The target was a bacterial DUF192 domain-containing protein, or a domain of one.

Target sequence: MNYRQSHYWVALSLGLAALAFGPVSAADRAQISVGPATFQVEMAQTDDERGRGLMFRREMPADQGMLFVQPVGPAMFWMKNTYIPLDLLYFDADGRLLQIQASAPPCATPHCPIYASAADNVRYILEINGGEAARRGIQPGDRLQLP

Starting minibinder: MDEYRSRGYRLTVTELPDRLAYAIVERLPGAPPTVAAALDAVREVAPRIEAELEARGVELSAYLYRPKPE

A model of the two together, with the target as the first chain:
């Protein structure tokens, strides 16, 4: 955006303007698709990254999310310290959407429910704003495509 | 790092910066490999894990499944 010289957002732009400072910059997001929909996602591929998740976020743009990559197996996710509702989308290793937990509510209490997958073969989990899967027509069987 | 066992599963706690922690959930040989079994194990020990971390000002952020020990 401000190519020539704007010290205010030395990294502004990286997208738009980057004096921008976020806990995760735009350079750390990847574009993915799920069926007809696209999202800009942070990747959570290590235990530490998956352990942090989207905790403490009070808002997230409708086209953003977090894609968790785990060893193939059951998925167990919760909304502890997550302040916005999320859709939880579970995919197998081929990127096929197996299950949607729609609009999981925020949880800031000591004891939060665990949203487990029905299947034992989950490889990817996408967290997006609650209601976005429905709004975008995402359905089980849709394919996750990675860059 | 604290270790807990339940129903043939081992849960190992790792602390993160910022007063957070997560637990790796590992199936030990002989335990059922099902979601239900893993979830039962987590639910059985979770109160102890959460209480012990809370006493140190640390919050549990996630249970992360690991499909097999090697």
């Amino acid at each position: 955006m401000n190519y020539r010289q704007s010290h205010y957002w030395v990294a502004l732009s990286l997208g738009l303007a980057a004096l921008a400072f976020g806990p995760v910059s735009a350079a750390d997001r990847a574009q993915i698709s799920v069926g007809p929909a696209t999202f800009q996602v942070e990747m959570a591929q290590t235990d530490d990254e998956r352990g942090r998740g989207l905790m403490f976020r009070r808002e997230m743009p409708a086209d953003q999310g977090m894609l968790f990559v785990q060893p193939v197996g059951p998925a167990m996710f919760w909304m502890k310290n997550t302040y916005i509702p999320l859709d939880l989308l579970y995919f197998d290793a081929d990127g096929r959407l197996l299950q949607i937990q729609a609009s999981a509510p925020p949880c800031a209490t000591p004891h939060c429910p665990i949203y487990a997958s029905a299947a034992d073969n989950v490889r990817y989990i996408l967290e997006i704003n609650g209601g976005e899967a429905a709004r975008r027509g995402i359905q089980p069987g849709d394919r996750l495509q990675l860059p | 790092m604290d270790e807990y066992r339940s129903r043939g599963y081992r849960l190992t706690v790792t602390e993160l910066p910022d007063r957070l922690a997560y637990a790796i959930v590992e199936r030990l040989p002989g335990a059922p490999p099902t979601v239900a079994a893993a979830l039962d194990a987590v639910r059985e020990v979770a109160p102890r894990i959460e209480a012990e971390l809370e006493a140190r000002g640390v919050e549990l952020s996630a249970y992360l499944y690991r499909p097999k020990p090697e």

The target's site combined a charged helical stretch, from Asp47 to Arg52, with loops bearing hydrophobic residues such as Met76, Trp78 and Ile114 and polar ones such as Lys80 and Asn81. All structures and binding effects described here were computed, and none was measured. The starting design served as the first lead, and each variant was built on and compared with the current lead.

## Variant 1: Ile24Lys

The Ile24Lys variant's predicted hold on the target was neither firmer nor looser, and the lead was unchanged. On the binder's third strand, lysine replaced packing against target Asp47 with a salt bridge. Any benefit may have been offset elsewhere, as binder Val25 and Ala38 left target Met76 and binder Ser61 lost its backbone hydrogen bond to target Trp78.

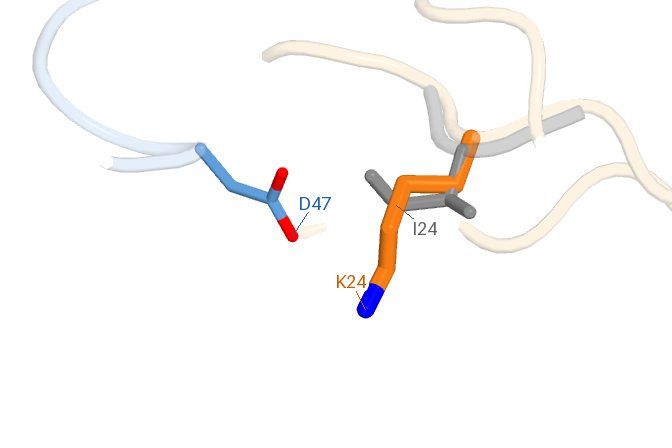
Ile24Lys beside target Asp47, with the old side chain gray, the new one orange and target residues blue. Here and below, any dashes link polar atoms that lie close in one sampled model; the description keeps to bonds found in a majority of the models.

## Variant 2: Val35Thr/Tyr63Leu

Val35Thr/Tyr63Leu was predicted to favor binding and became the current lead. In the binder's helix, Val35 had packed against target Pro74 and Asp120. Threonine, similar in shape but bearing a hydroxyl, kept the proline contact and hydrogen-bonded to the backbone of target Ser117 and Ala119. On the fourth strand, Leu63 retained tyrosine's contacts with target Trp78 and Ile114. Binder Glu50 also gained a salt bridge to target Lys80, and binder Leu60 a backbone hydrogen bond to it. Either mutation could have contributed.

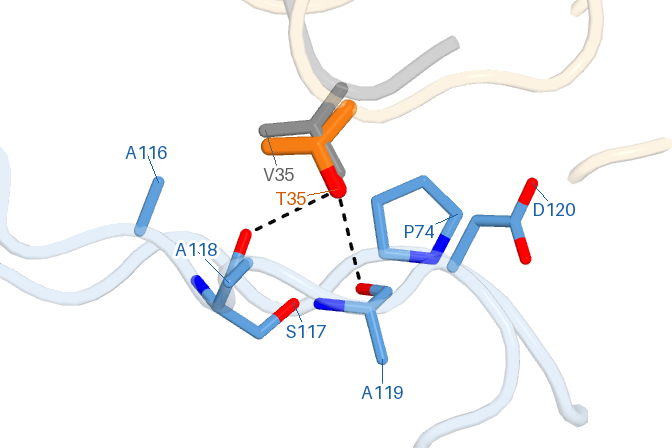
Val35Thr with target Pro74 and Ala116 through Asp120.

## Variant 3: Thr35Asp/Glu59Arg

Under Thr35Asp/Glu59Arg, modelled affinity moved sharply downward, and the pair was discarded. Asp35 kept none of threonine's contacts. In a binder loop, Glu59 had touched target Lys80 and hydrogen-bonded to Asn81, whereas arginine lay against target Phe56. The binder shifted, and its Val25 and Val42 left target Met76. Both mutations brought a charge near a like one, target Asp120 or Lys80, so either might have been responsible.

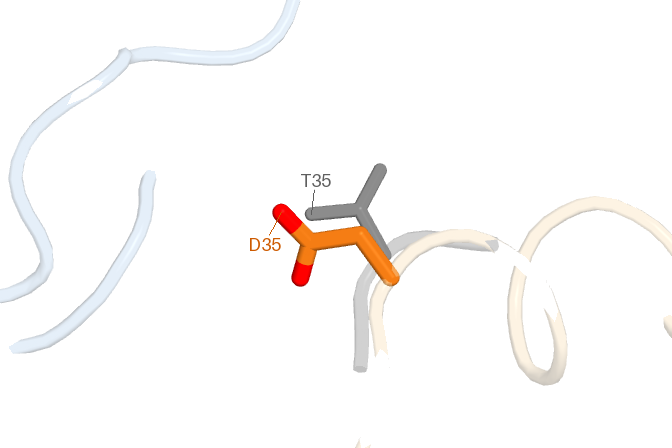
Thr35Asp, with the old binder laid onto the new pose and no target residue close enough to draw.

## Variant 4: Val58Arg

Val58Arg was classed as affinity-enhancing in the predictions and was carried forward. Neither valine nor arginine made steady contact with the target from this binder loop, so the contacts did not explain the gain.

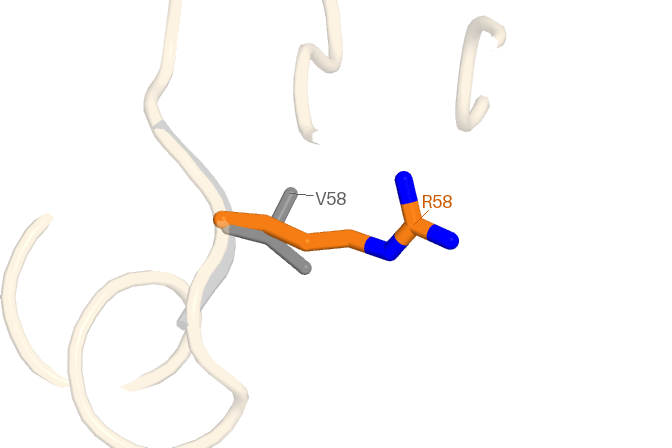
Val58Arg, with no target residue close enough to draw.

## Variant 5: Ala46Leu/Leu60Ile

Predicted affinity went up for Ala46Leu/Leu60Ile, which became the current lead. From the binder's helix, Leu46 reached target Trp78, with which alanine had made no steady contact. In the loop, Ile60 still packed on that tryptophan, although the backbone hydrogen bond to target Lys80 disappeared, as did binder Glu50's salt bridge. Fuller hydrophobic coverage of the indole ring was a plausible cause, but neither mutation was tested alone.

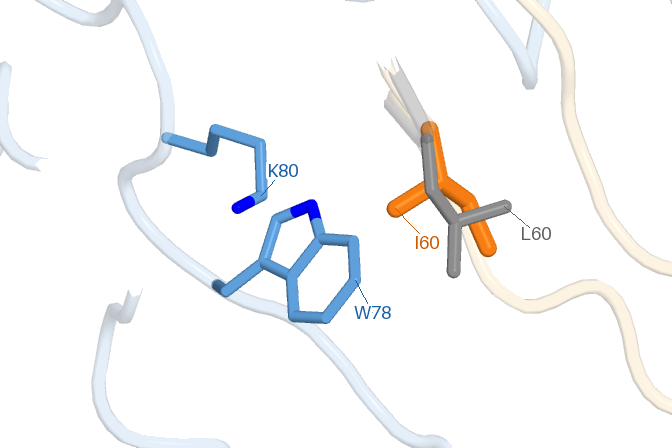
Leu60Ile with target Trp78 and Lys80.

## Variant 6: Ile60Val/Leu64Ala

Ile60Val/Leu64Ala conferred greatly diminished binding in the model and was dropped. Val60 still touched target Trp78. On the fourth strand, however, alanine lost Leu64's packing against target Asp47 and Arg50, and binder Leu63 lost a contact it had acquired with target Met76. Charged side chains have carbon stems that leucine can cover, and uncovering them may have been costly, though both truncations could have mattered.

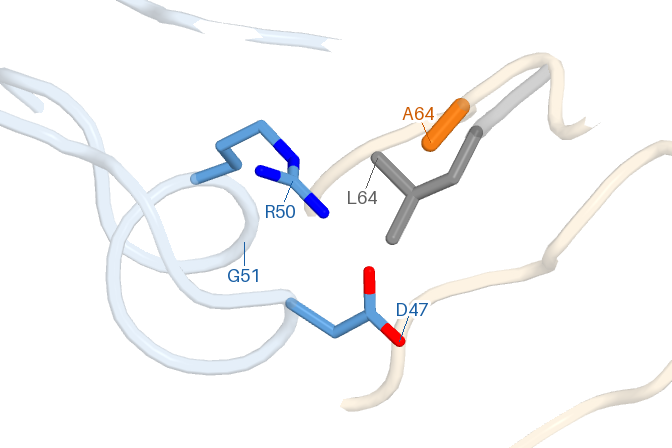
Leu64Ala with target Asp47, Arg50 and Gly51.

## Variant 7: Leu39Ala/Ala62Ser

The Leu39Ala/Ala62Ser variant's computed hold was far looser, so the lead stood. Leu39 in the binder's helix had packed against target Met76, Ile114 and Ala116; alanine only grazed Met76 and Ala116. On the fourth strand, Ser62 kept alanine's contact with target Gly51 and added hydrogen bonds to the backbone of Arg50 and Gly51. These bonds may have failed to repay the lost packing, or burying the hydroxyl may itself have been costly.

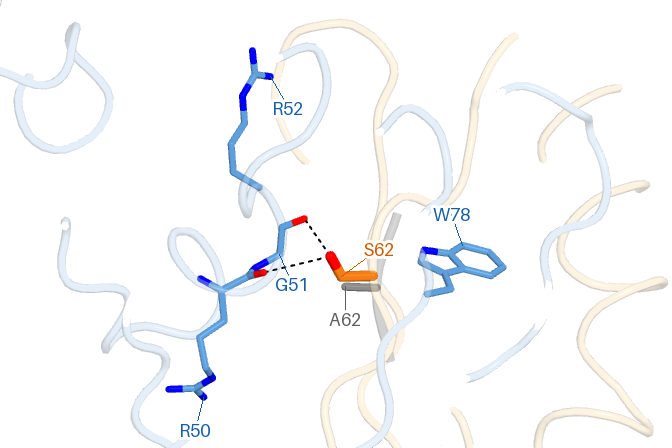
Ala62Ser with target Arg50, Gly51, Arg52 and Trp78.

## Variant 8: Thr35Ser/Ala38Arg

Thr35Ser/Ala38Arg was predicted to disfavor binding strongly and was not kept. Serine retained a hydroxyl but lost threonine's hydrogen bonds and its packing on target Pro74. One helical turn away, Arg38 traded alanine's contact with target Met76 for packing on Pro74 and a salt bridge to target Asp120. Binder Leu39 and Val42 also lost contacts, suggesting that the pair unsettled the helix.

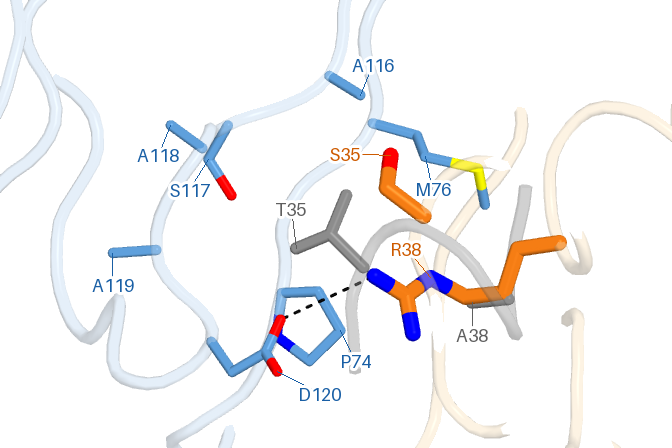
Thr35Ser/Ala38Arg with target Pro74, Met76 and Ala116 through Asp120.

## Variant 9: Glu59Arg

Under Glu59Arg alone, expected affinity moved steeply downward, and glutamate was retained. Arginine lost the contact with target Lys80 and the hydrogen bond to Asn81, which it now merely brushed. Charge reversal beside a lysine was a likely cause. This mutation could have accounted for variant 3, leaving the effect of Thr35Asp unresolved.

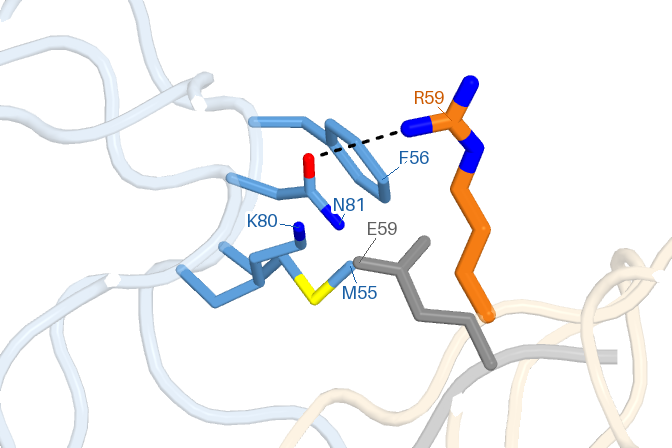
Glu59Arg with target Met55, Phe56, Lys80 and Asn81.

## Variant 10: Leu63Tyr

The reversion Leu63Tyr was classed as strongly affinity-lowering in the model, and leucine stayed. Leu63 had touched target Met76, Trp78 and Ile114, whereas tyrosine reached only Trp78. The rigid ring apparently fitted this hydrophobic patch less well, suggesting that Tyr63Leu had contributed to the gain in variant 2.

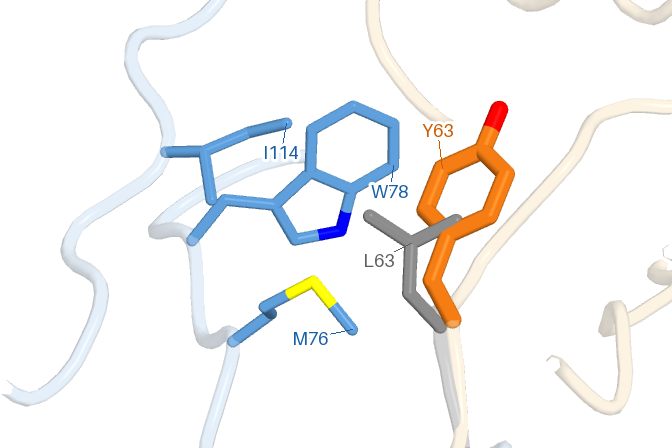
Leu63Tyr with target Met76, Trp78 and Ile114.

## Variant 11: Tyr65Phe

Predicted affinity went far down for Tyr65Phe, which was set aside. Both rings packed from the fourth strand against target Gly73 and Pro74, so local contacts did not explain the hydroxyl's value. Binder Val25 and Ala38 lost target Met76, and binder Leu39 lost target Ala116, hinting at an indirect effect on packing.

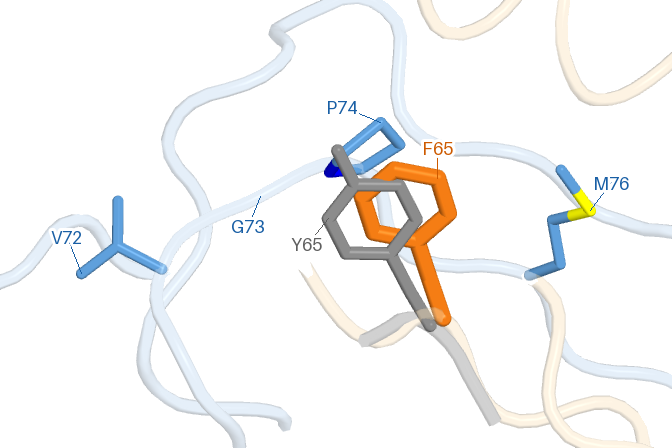
Tyr65Phe with target Val72, Gly73, Pro74 and Met76.

## Variant 12: Ile24Val/Val42Ile

Ile24Val/Val42Ile conferred much weaker predicted binding and was discarded. Position 24 only skimmed target Asp47 before and after, while Ile42 in the helix touched target Met76 as valine had. Binder Thr35 gained hydrogen bonds to target Asp120, but binder Val25 and Leu63 left Met76. The extra carbon at position 42 may have crowded the methionine, though its effect was not isolated.

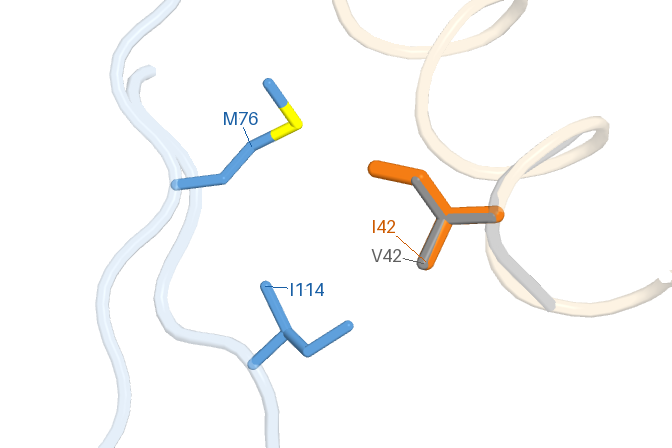
Val42Ile with target Met76 and Ile114, the old binder laid onto the new pose.

## Variant 13: Leu64Arg

The Leu64Arg variant's modelled hold was much looser, and leucine remained. Arginine gave up target Asp47, packed on target Arg50 and Phe77, and hydrogen-bonded to the Arg50 backbone. It also placed a positive charge close to that of Arg50. Taken with variant 6, this suggested that the position needed bulk without positive charge.

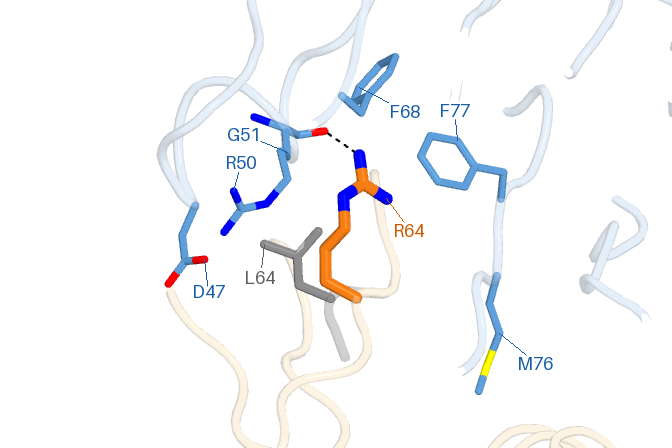
Leu64Arg with target Asp47, Arg50, Gly51, Phe68, Met76 and Phe77.

## Variant 14: Leu16Met/Glu59Lys

Leu16Met/Glu59Lys was predicted to disfavor binding heavily, leaving the lead unchanged. On the binder's second strand, methionine preserved leucine's packing against target Asp48 and Gly51. Lys59 lost glutamate's contact with target Lys80 and its hydrogen bond to Asn81. The resemblance to variant 9 made charge reversal the likelier cause.

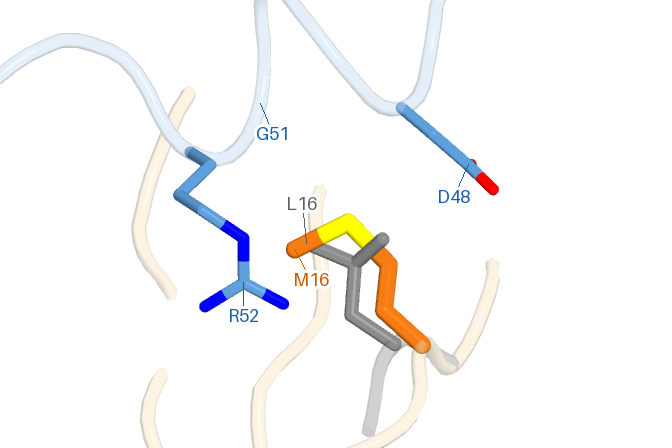
Leu16Met with target Asp48, Gly51 and Arg52.

## Variant 15: Leu46Arg

Under Leu46Arg, computed affinity moved far downward, and the mutation was dropped. Arginine still packed on target Trp78 and added a hydrogen bond to the backbone of target Cys112. However, binder Glu50 lost its hydrogen bond to target His111, and binder Leu63 left target Met76. A long, charged side chain seemed to suit this hydrophobic area less well than leucine.

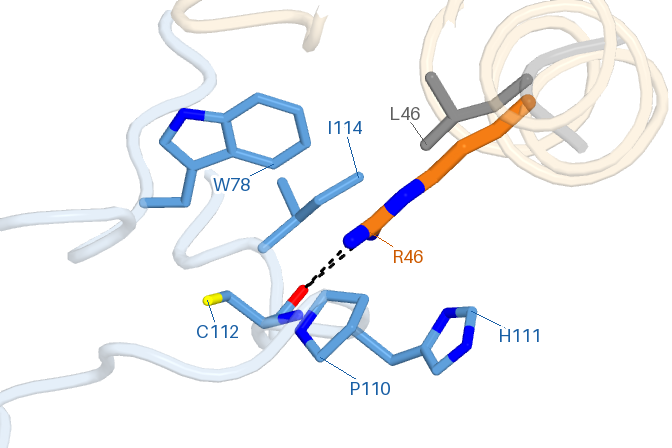
Leu46Arg with target Trp78, Pro110, His111, Cys112 and Ile114.

## Variant 16: Val25Leu

Val25Leu was classed as severely affinity-lowering in the predictions and was not adopted. Val25 had packed from the third strand against target Met76, but the variant could not be placed reliably on the target. Leucine may have been too large, or less suited to a strand than the beta-branched valine.

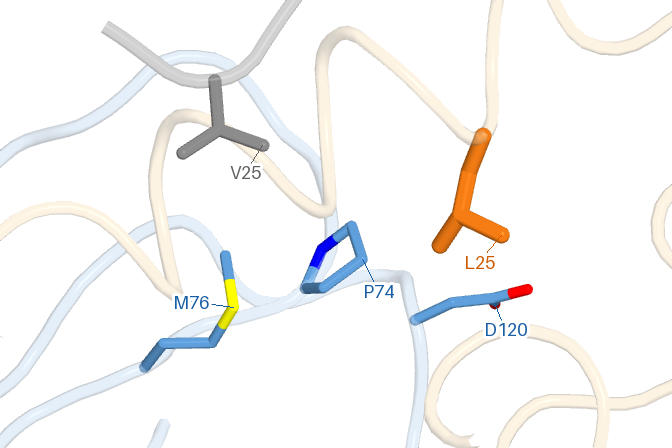
Val25Leu laid onto the earlier design's pose, with target Pro74, Met76 and Asp120.

## Variant 17: Pro67Arg

Predicted affinity stayed about the same for Pro67Arg, and the lead kept its proline. In the binder's terminal loop, Pro67 had rested on target Pro71, whereas arginine only glanced off target Val72. This peripheral contact apparently contributed little.

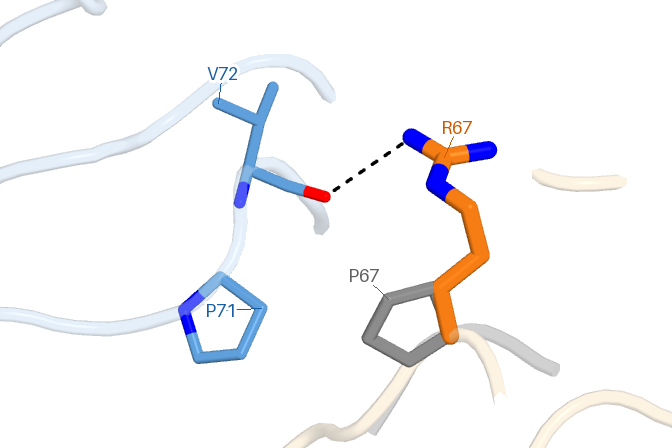
Pro67Arg with target Pro71 and Val72.

## Variant 18: Lys68Ser

Lys68Ser conferred improved binding in the model and joined the current lead. Neither residue in this terminal loop touched the target steadily, and binder Val42 even lost its contact with target Met76. The contacts offered no explanation for the gain.

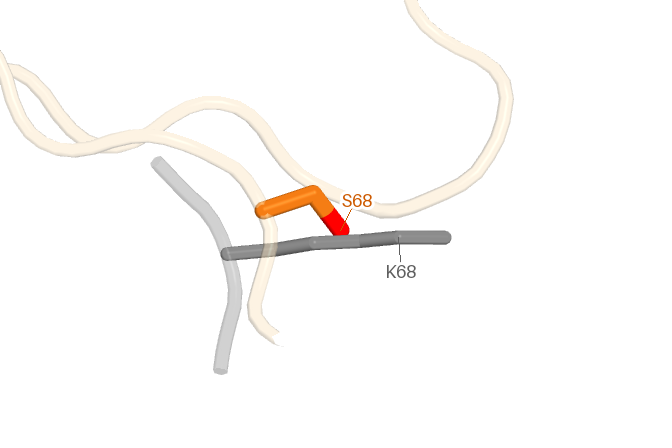
Lys68Ser, with no target residue close enough to draw.

## Variant 19: Tyr22Glu/Thr35Asp

The Tyr22Glu/Thr35Asp variant's predicted hold was far looser, and it was discarded. No dependable bound arrangement emerged. On the third strand, Tyr22 had covered target Asp47, Asp48 and Gly51 and hydrogen-bonded to Asp48, while Thr35 had bonded to the target's loop backbone. Both mutations put carboxylates near target aspartates, so repulsion at either site was plausible.

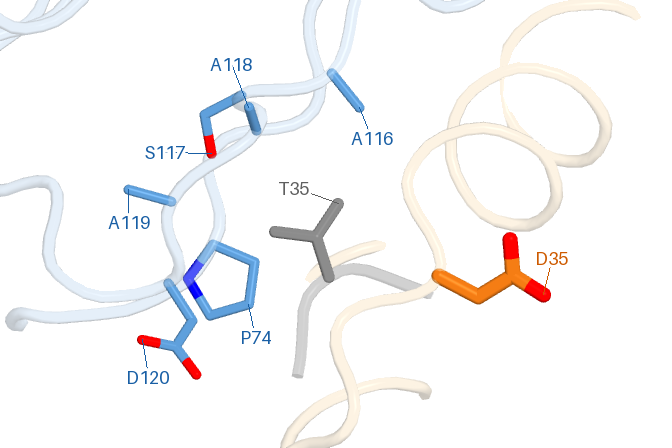
Thr35Asp laid onto the earlier design's pose, with target Pro74 and Ala116 through Asp120.

## The final design and its target

The best design was variant 18, carrying Val35Thr/Ala46Leu/Val58Arg/Leu60Ile/Tyr63Leu/Lys68Ser. It was predicted to bind far better than the starting design, with a confidently modelled interface.

Final sequence: MDEYRSRGYRLTVTELPDRLAYAIVERLPGAPPTTAAALDAVREVLPRIEAELEARGREISALLYRPSPE

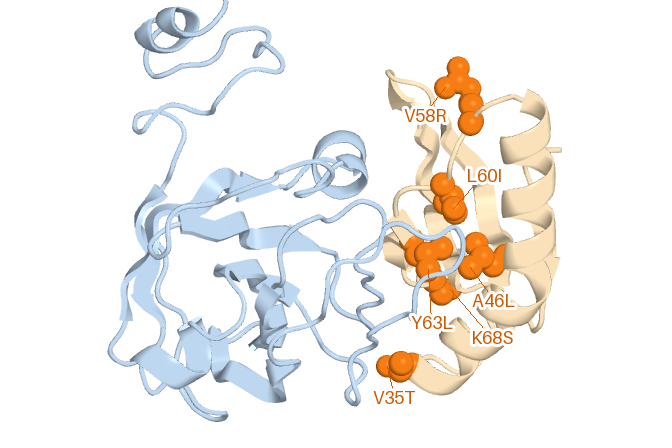
The final complex, with the target pale blue, the binder pale orange and side chains that differ from the start as orange spheres.

The predictions favored closely fitted aliphatic side chains over target Met76, Trp78 and Ile114, supplied by binder Val25, Ala38, Leu39, Leu46, Ile60 and Leu63. Leucine was preferred to tyrosine at binder position 63 and to arginine at 46, and valine to leucine at 25.

Along the target's helix, the favored design packed with Leu16, Tyr22, Ala62 and Leu64, while its Asp18 and Arg66 paired with target Arg52 and Asp47, respectively. Binder Ser61 hydrogen-bonded to target Gly51 and Trp78. Of these positions, only 64 was tested alone. Elsewhere, the predictions favored glutamate at binder position 59 beside target Lys80 and Asn81, tyrosine at 65 over target Pro74 and, on evidence from paired mutations, threonine at 35 against the target's Ser117 and Ala119 backbone. Binder Arg58 and Ser68 helped without steady contacts.

The predictions argued against positive charge at binder positions 46, 59 and 64 and, less conclusively, against acids at 22 and 35 or truncation at 39 and 64. Added hydrogen bonds and salt bridges did not rescue variants that had lost packing around target Met76.